User: The target is the small ribosomal subunit protein uS9 from Euryarchaeota.

Target sequence: MKTVQTTGKRKTAVARATVKKGSGNIYINNRALDTFEPELARLKIKEPIRLAGDVTEEIDIEVNVSGGGYMGQADASRTAIAKGLIEWTEDEELYKKFKEYDESLTKSDMRRKESKKPGGRGARKKRQKSYR

Starting binder: EDDEDEDEGEEEVELSPMDKNVAREWARRVAGRFRAGRISRRQLRQSIRELRRVYRGARLARELARRLRRLLQ

The predicted pose of the binder on its target:
């Protein structure tokens, strides 16, 4: 049986998604996604599923996520699911769609790049450390 | 000073198209429930605060919050 496992991270939150053949059931920590609270977090997690469309009706997705708060867990779960869908479907159009809608779904280090660049990390005052 | 408030006055956060869609959909659901009498004025206000907190610094969040606040007037 085909099974895909992928990982998503957001700060201290780490999620692992398992995608397998099924009937469209999606679970976060053994609970149905539709019961995930708060609603805003639930909607964040549902976006890649919505964009993938009908293929999600033929798979089940199980996410195990820990660390961080609910919004961090939602972001980590969303990323893990998106990567799992890409790997399961092997659909280049879906990959391009995810990348276009949210590059972080395909780039695990997007957060680090941004925090490193603006005025140097921790050096936002003009003190800039040109000395090494 | 409070680091969790640093981004409120620093710069506009550009939400990804995906997060913009999430914010719009959620705001739409909140407005619909309020118009239907399914949530109170207090619950609507709480939802507006949550939207702004989650998407702190985003222009879209400010716009959506403004639209939702008009329902209270």

All structures and binding outcomes here are model predictions, which experiments might not bear out.

The first candidate carries M18→I and D19→A. Binder M18 packs against target E47, R78, Y101, D102 and L105, while D19 forms salt bridges with target K44 and R78. Does the binder become less sticky?

Advisor: Yes, it is predicted to be far less sticky, with no reliable pose. Alanine cannot form salt bridges, and branched isoleucine may fit poorly, but their effects are not separated. The starting design remains the incumbent.

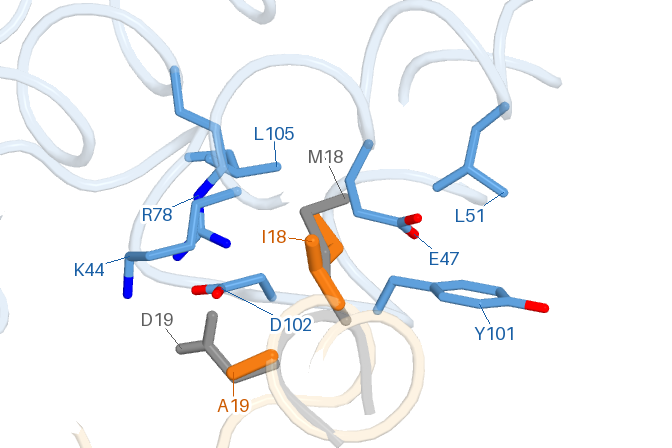
M18→I and D19→A overlaid on the incumbent's pose near target K44, R78 and Y101, with old side chains gray, new ones orange and target residues blue. The close-ups each come from a single predicted structure, whose polar contacts are dashed; the text goes by what most predictions agree on, which may be fewer bonds.

User: Binder N21 hydrogen-bonds to target E47. Does N21→D do anything to binding?

Advisor: Yes, it greatly weakens predicted binding. Aspartate cannot donate that hydrogen bond and puts a negative charge beside E47, probably repelling it.

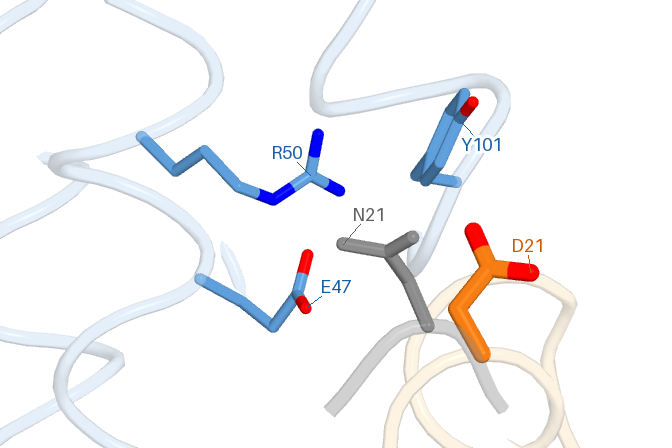
N21→D beside target E47 and R50.

User: Binder S16 hydrogen-bonds to target D102. Would S16→F be preferred over the incumbent?

Advisor: No, the incumbent is predicted to bind far better. The ring lies against target D102 and S104, but the hydrogen bond is gone. The binder shifts, and P17 and M18 lose contacts with target Y101, suggesting that a small polar residue fits better.

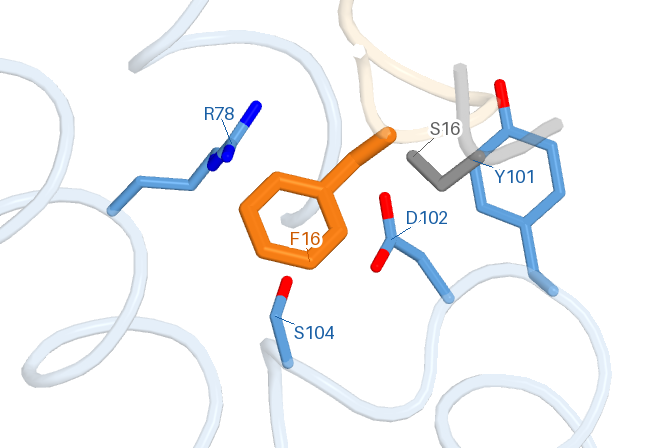
S16→F beside target D102 and S104.

User: Suppose someone swaps in S16→T, M18→I, R29→W and R33→Q. The serine and methionine touch target D102, and both arginines pair with target E39. Is that an upgrade?

Advisor: No, a large predicted downgrade, without a dependable pose. Losing both positive partners of E39 may hurt, though the four mutations cannot be disentangled.

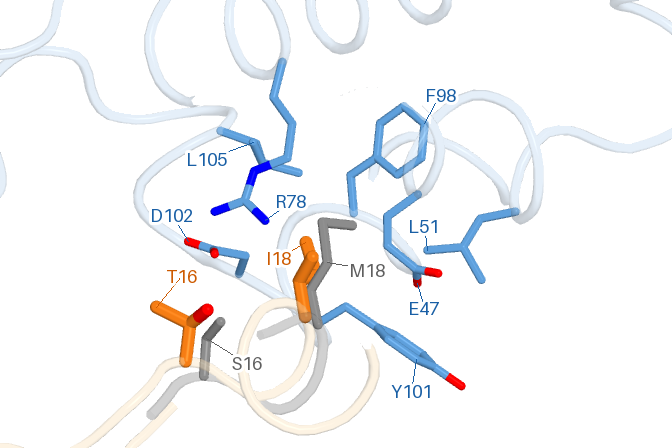
M18→I and S16→T overlaid on the incumbent's pose near target Y101 and D102.

User: Binder D19 pairs with target K44 and R78, and V54 rests on target L40 and M71. Label D19→E with V54→I as gain, loss or neutral.

Advisor: Loss, and a large one in the model, which cannot place the binder confidently. Both mutations keep the chemistry but add a carbon, so space may be tight at either site.

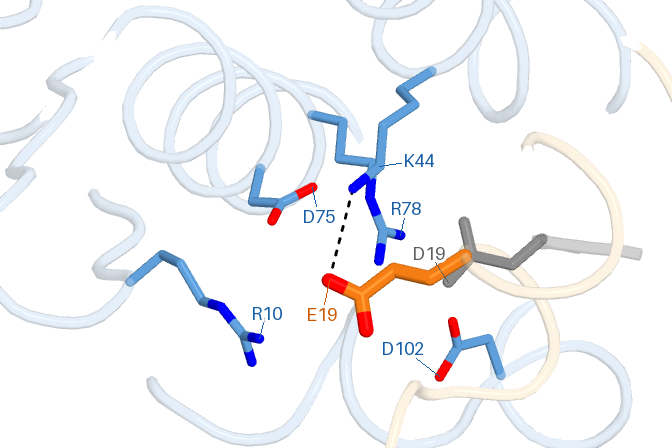
D19→E near target K44 and R78.

User: Next come S16→P, M18→E, N21→D and W26→Y. The first three originals contact target D102 or E47, while W26 hydrogen-bonds to target E39 and covers L40 and L43. What is your best estimate for binding?

Advisor: Much weaker, by this estimate, with no trustworthy pose. N21→D is already damaging alone, so this says little about the others.

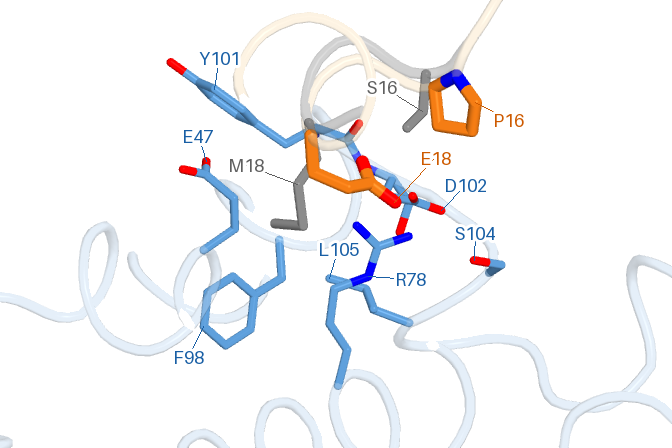
M18→E and S16→P overlaid on the incumbent's pose near target E47 and D102.

User: Binder N21, V22, W26 and V54 together cover target E39, L40, L43, K44, E47 and M71. With N21→W, V22→Q, W26→L and V54→Y, is the binder less sticky?

Advisor: Yes, far less in the prediction, and its placement is uncertain. Reshaping so much of the contact surface plausibly spoils the fit.

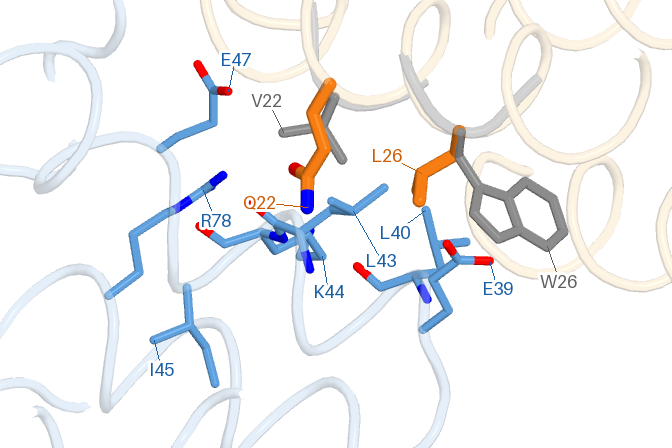
V22→Q and W26→L overlaid on the incumbent's pose near target L40, L43 and K44.

User: Does D19→Y with W26→M do anything? These replace the partner of target K44 and R78, and the ring over target L40 and L43.

Advisor: Yes, predicted binding weakens sharply, and no convincing pose emerges. Losing the charge, the ring or both could be responsible.

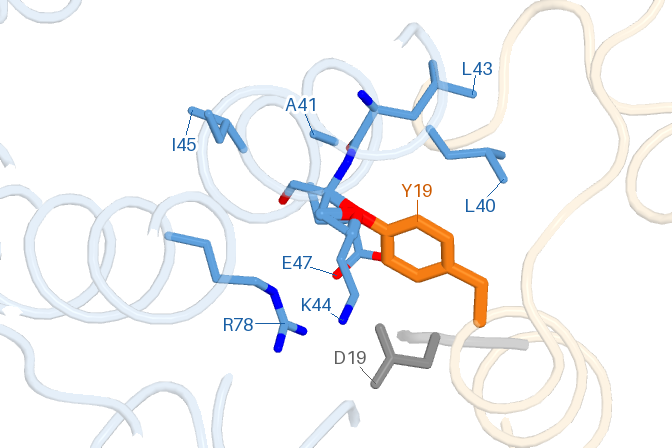
D19→Y near target K44 and R78.

User: Would M18→E alone be preferred? The methionine lies among target E47, R78, Y101, D102 and L105, with a backbone hydrogen bond to Y101.

Advisor: No, the incumbent is expected to bind far better, and this candidate has no reliable pose. Burying a charge between two target acids is probably costly where a hydrophobic chain sits comfortably.

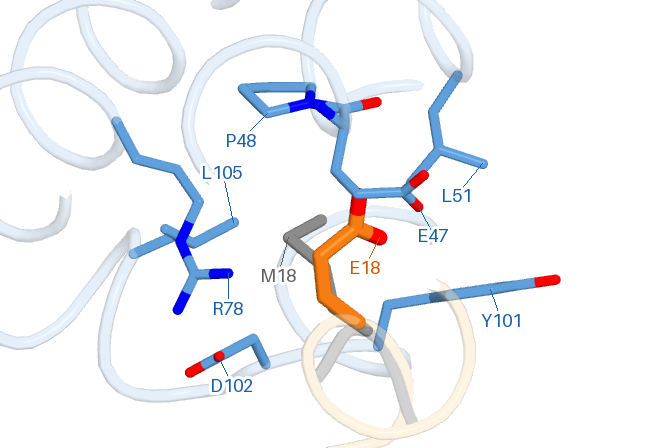
M18→E overlaid on the incumbent's pose near target E47, Y101 and D102.

User: Suppose N21→K replaces the hydrogen-bond donor to target E47. Is that an upgrade?

Advisor: No, a predicted downgrade, though milder than with aspartate. Lysine packs against E47 and forms a salt bridge, so the contacts do not explain the loss.

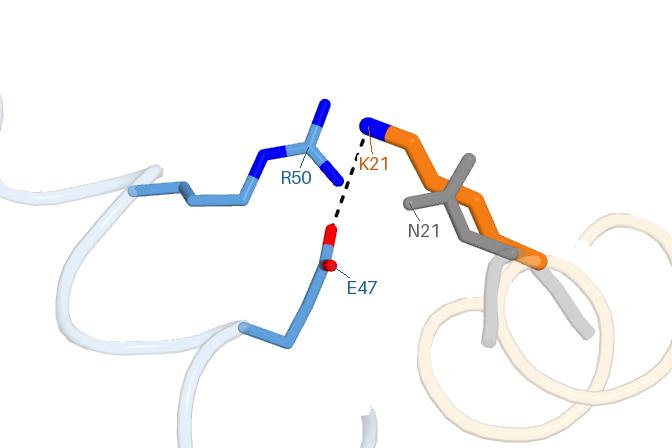
N21→K beside target E47 and R50.

User: Binder N21 bonds to target E47, while binder E50 only grazes target P38, L40 and M71. How would you label N21→L with E50→D?

Advisor: A large predicted loss. Leucine leans on target Y101, and aspartate merely brushes target Y70. The missing hydrogen bond to E47 may matter, though neither mutation is isolated.

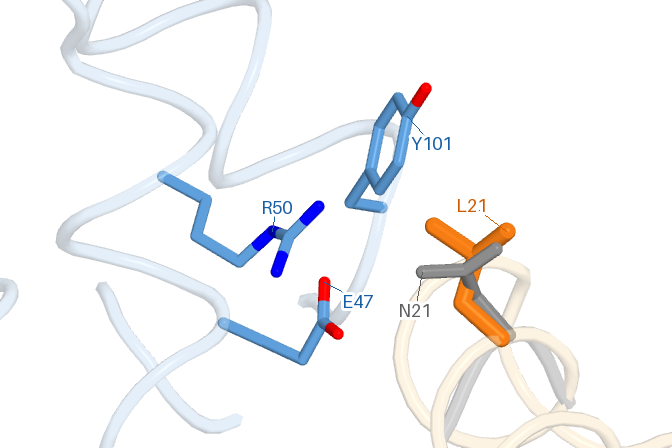
N21→L near target E47 and Y101.

User: Binder P17 rests against target Y101. Does P17→L strengthen, weaken or preserve binding?

Advisor: Strengthens, by this estimate. Leucine keeps the packing and adds a backbone hydrogen bond with Y101, perhaps because it frees the backbone from proline's ring. This candidate becomes the incumbent.

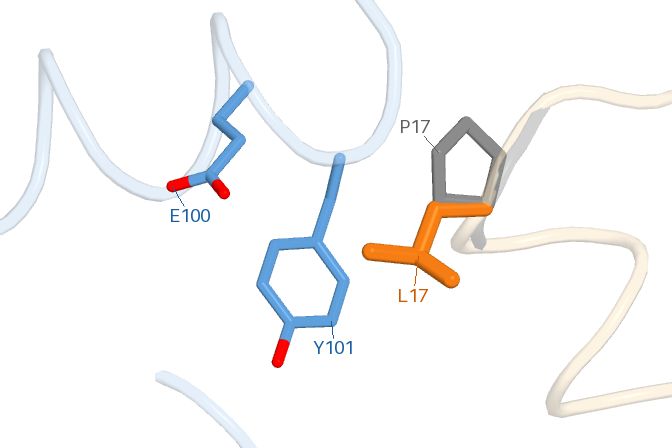
P17→L beside target E100 and Y101.

User: Consider S16→N, M18→Y, D19→E and W26→Y, whose original residues touch target D102, Y101, K44 and L40, respectively, among others. Is the binder less sticky?

Advisor: Yes, far less in the model. Y18 hydrogen-bonds to target R78 and the K44 backbone, and E19 keeps both salt bridges. However, the binder shifts, losing L17's backbone bond to target Y101 and V22's contact with target E47. Extra bulk may displace the helix.

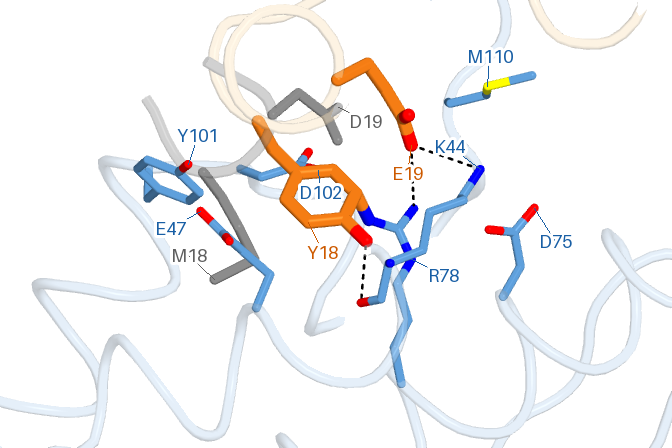
M18→Y and D19→E near target K44, R78 and Y101.

User: Binder W26 now just packs against target E39, L40 and L43, and binder L44 has no lasting target contact. Does W26→Y with L44→A do anything?

Advisor: Yes, it strengthens predicted binding, and both mutations carry forward. Tyrosine covers the same three residues and alanine stays clear of the target, so the contacts leave the gain unexplained.

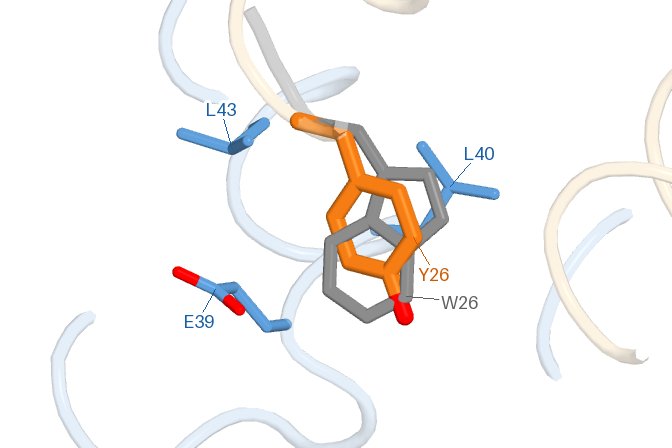
W26→Y against target E39, L40 and L43.

User: Would D2→E, R33→K, E50→M and V54→T be preferred? Binder D2 makes no steady contact, R33 pairs with target E39, E50 skims target P38, L40 and M71, and V54 rests on the latter two.

Advisor: Yes, this candidate is predicted to bind better and becomes the incumbent. M50 packs against target P38, L40, Y70 and M71, while the other three positions behave as before. Replacing a charge with a hydrophobic chain on this greasy patch is a plausible cause, though not isolated.

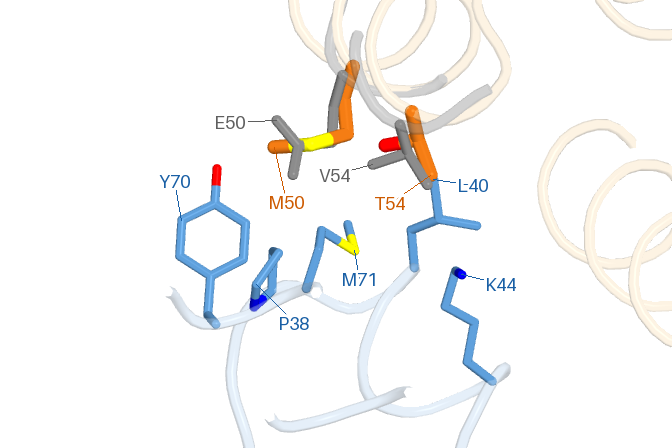
E50→M and V54→T near target P38, L40, Y70 and M71.

User: Suppose someone swaps in S16→D, M18→F, N21→E and E25→T. The originals touch target D102, Y101, E47 and L43, respectively. Is that an upgrade?

Advisor: No, a large predicted downgrade, with a shifted pose. F18 reaches target L51 and F98 but loses the backbone bond to Y101, and T25 still touches L43. D16 and E21 replace hydrogen-bond donors with acids near target acids, which likely contributes.

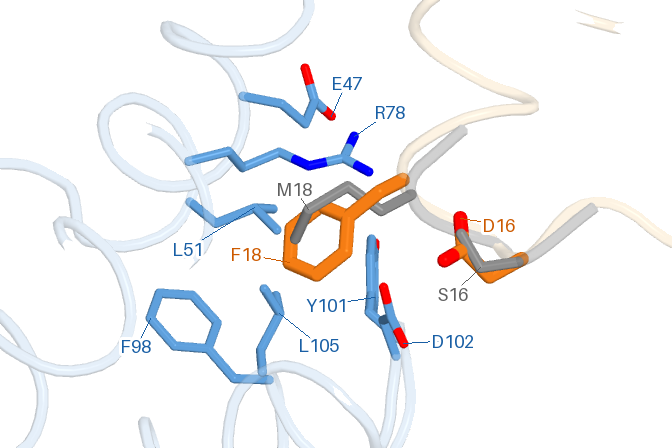
M18→F and S16→D near target F98, Y101 and D102.

User: Binder R29 and K33 pair with target E39, M50 covers the patch around target M71, and Y55 touches target L40 and K44. Label R29→K, K33→I, M50→K and Y55→R.

Advisor: Loss, predicted to be large, with no dependable pose. Removing a partner of E39 and putting charges against hydrophobic surface could both hurt.

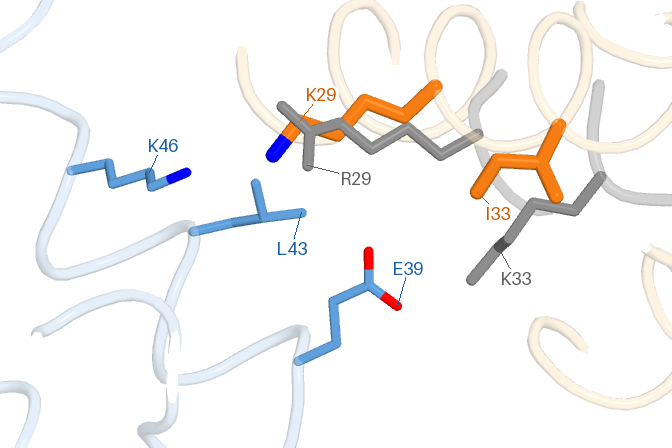
R29→K and K33→I near target E39 and L43.

User: Which design is best overall, and what does this target want?

Advisor: The best carries D2→E, P17→L, W26→Y, R33→K, L44→A, E50→M and V54→T. It is predicted to bind far better than the start, with a confidently modelled interface.

Final binder: EEDEDEDEGEEEVELSLMDKNVAREYARRVAGKFRAGRISRRQARQSIRMLRRTYRGARLARELARRLRRLLQ

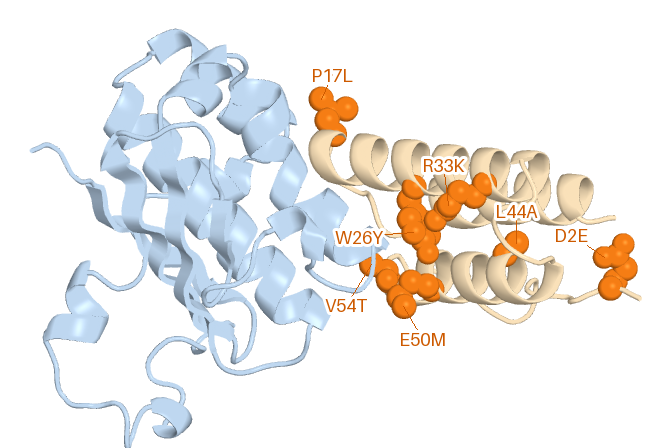
The final complex, with the target pale blue, the binder pale orange and mutated side chains as orange spheres.

The predictions favor a binder whose first helix carries most of the interface. Leucine at 17 and flexible, hydrophobic methionine at 18 both pack against target Y101 and bond to its backbone. Around them, short polar residues fit best: S16 for target D102, D19 for target K44 and R78, and N21 for target E47.

Further along, the favored design sets V22 and aromatic Y26 against target L43 and its neighbors, with positive charges at 29 and 33 for target E39. Binder M50, T54 and Y55 cover the hydrophobic surface around target L40. Support for these positions and for D19 comes from contacts and combined mutations, so it is less direct.

The predictions disfavor acids at binder positions 18 and 21, lysine at 21, and a bulky ring at 16. Added contacts do not appear to pay when the helix shifts and loses backbone bonding to target Y101.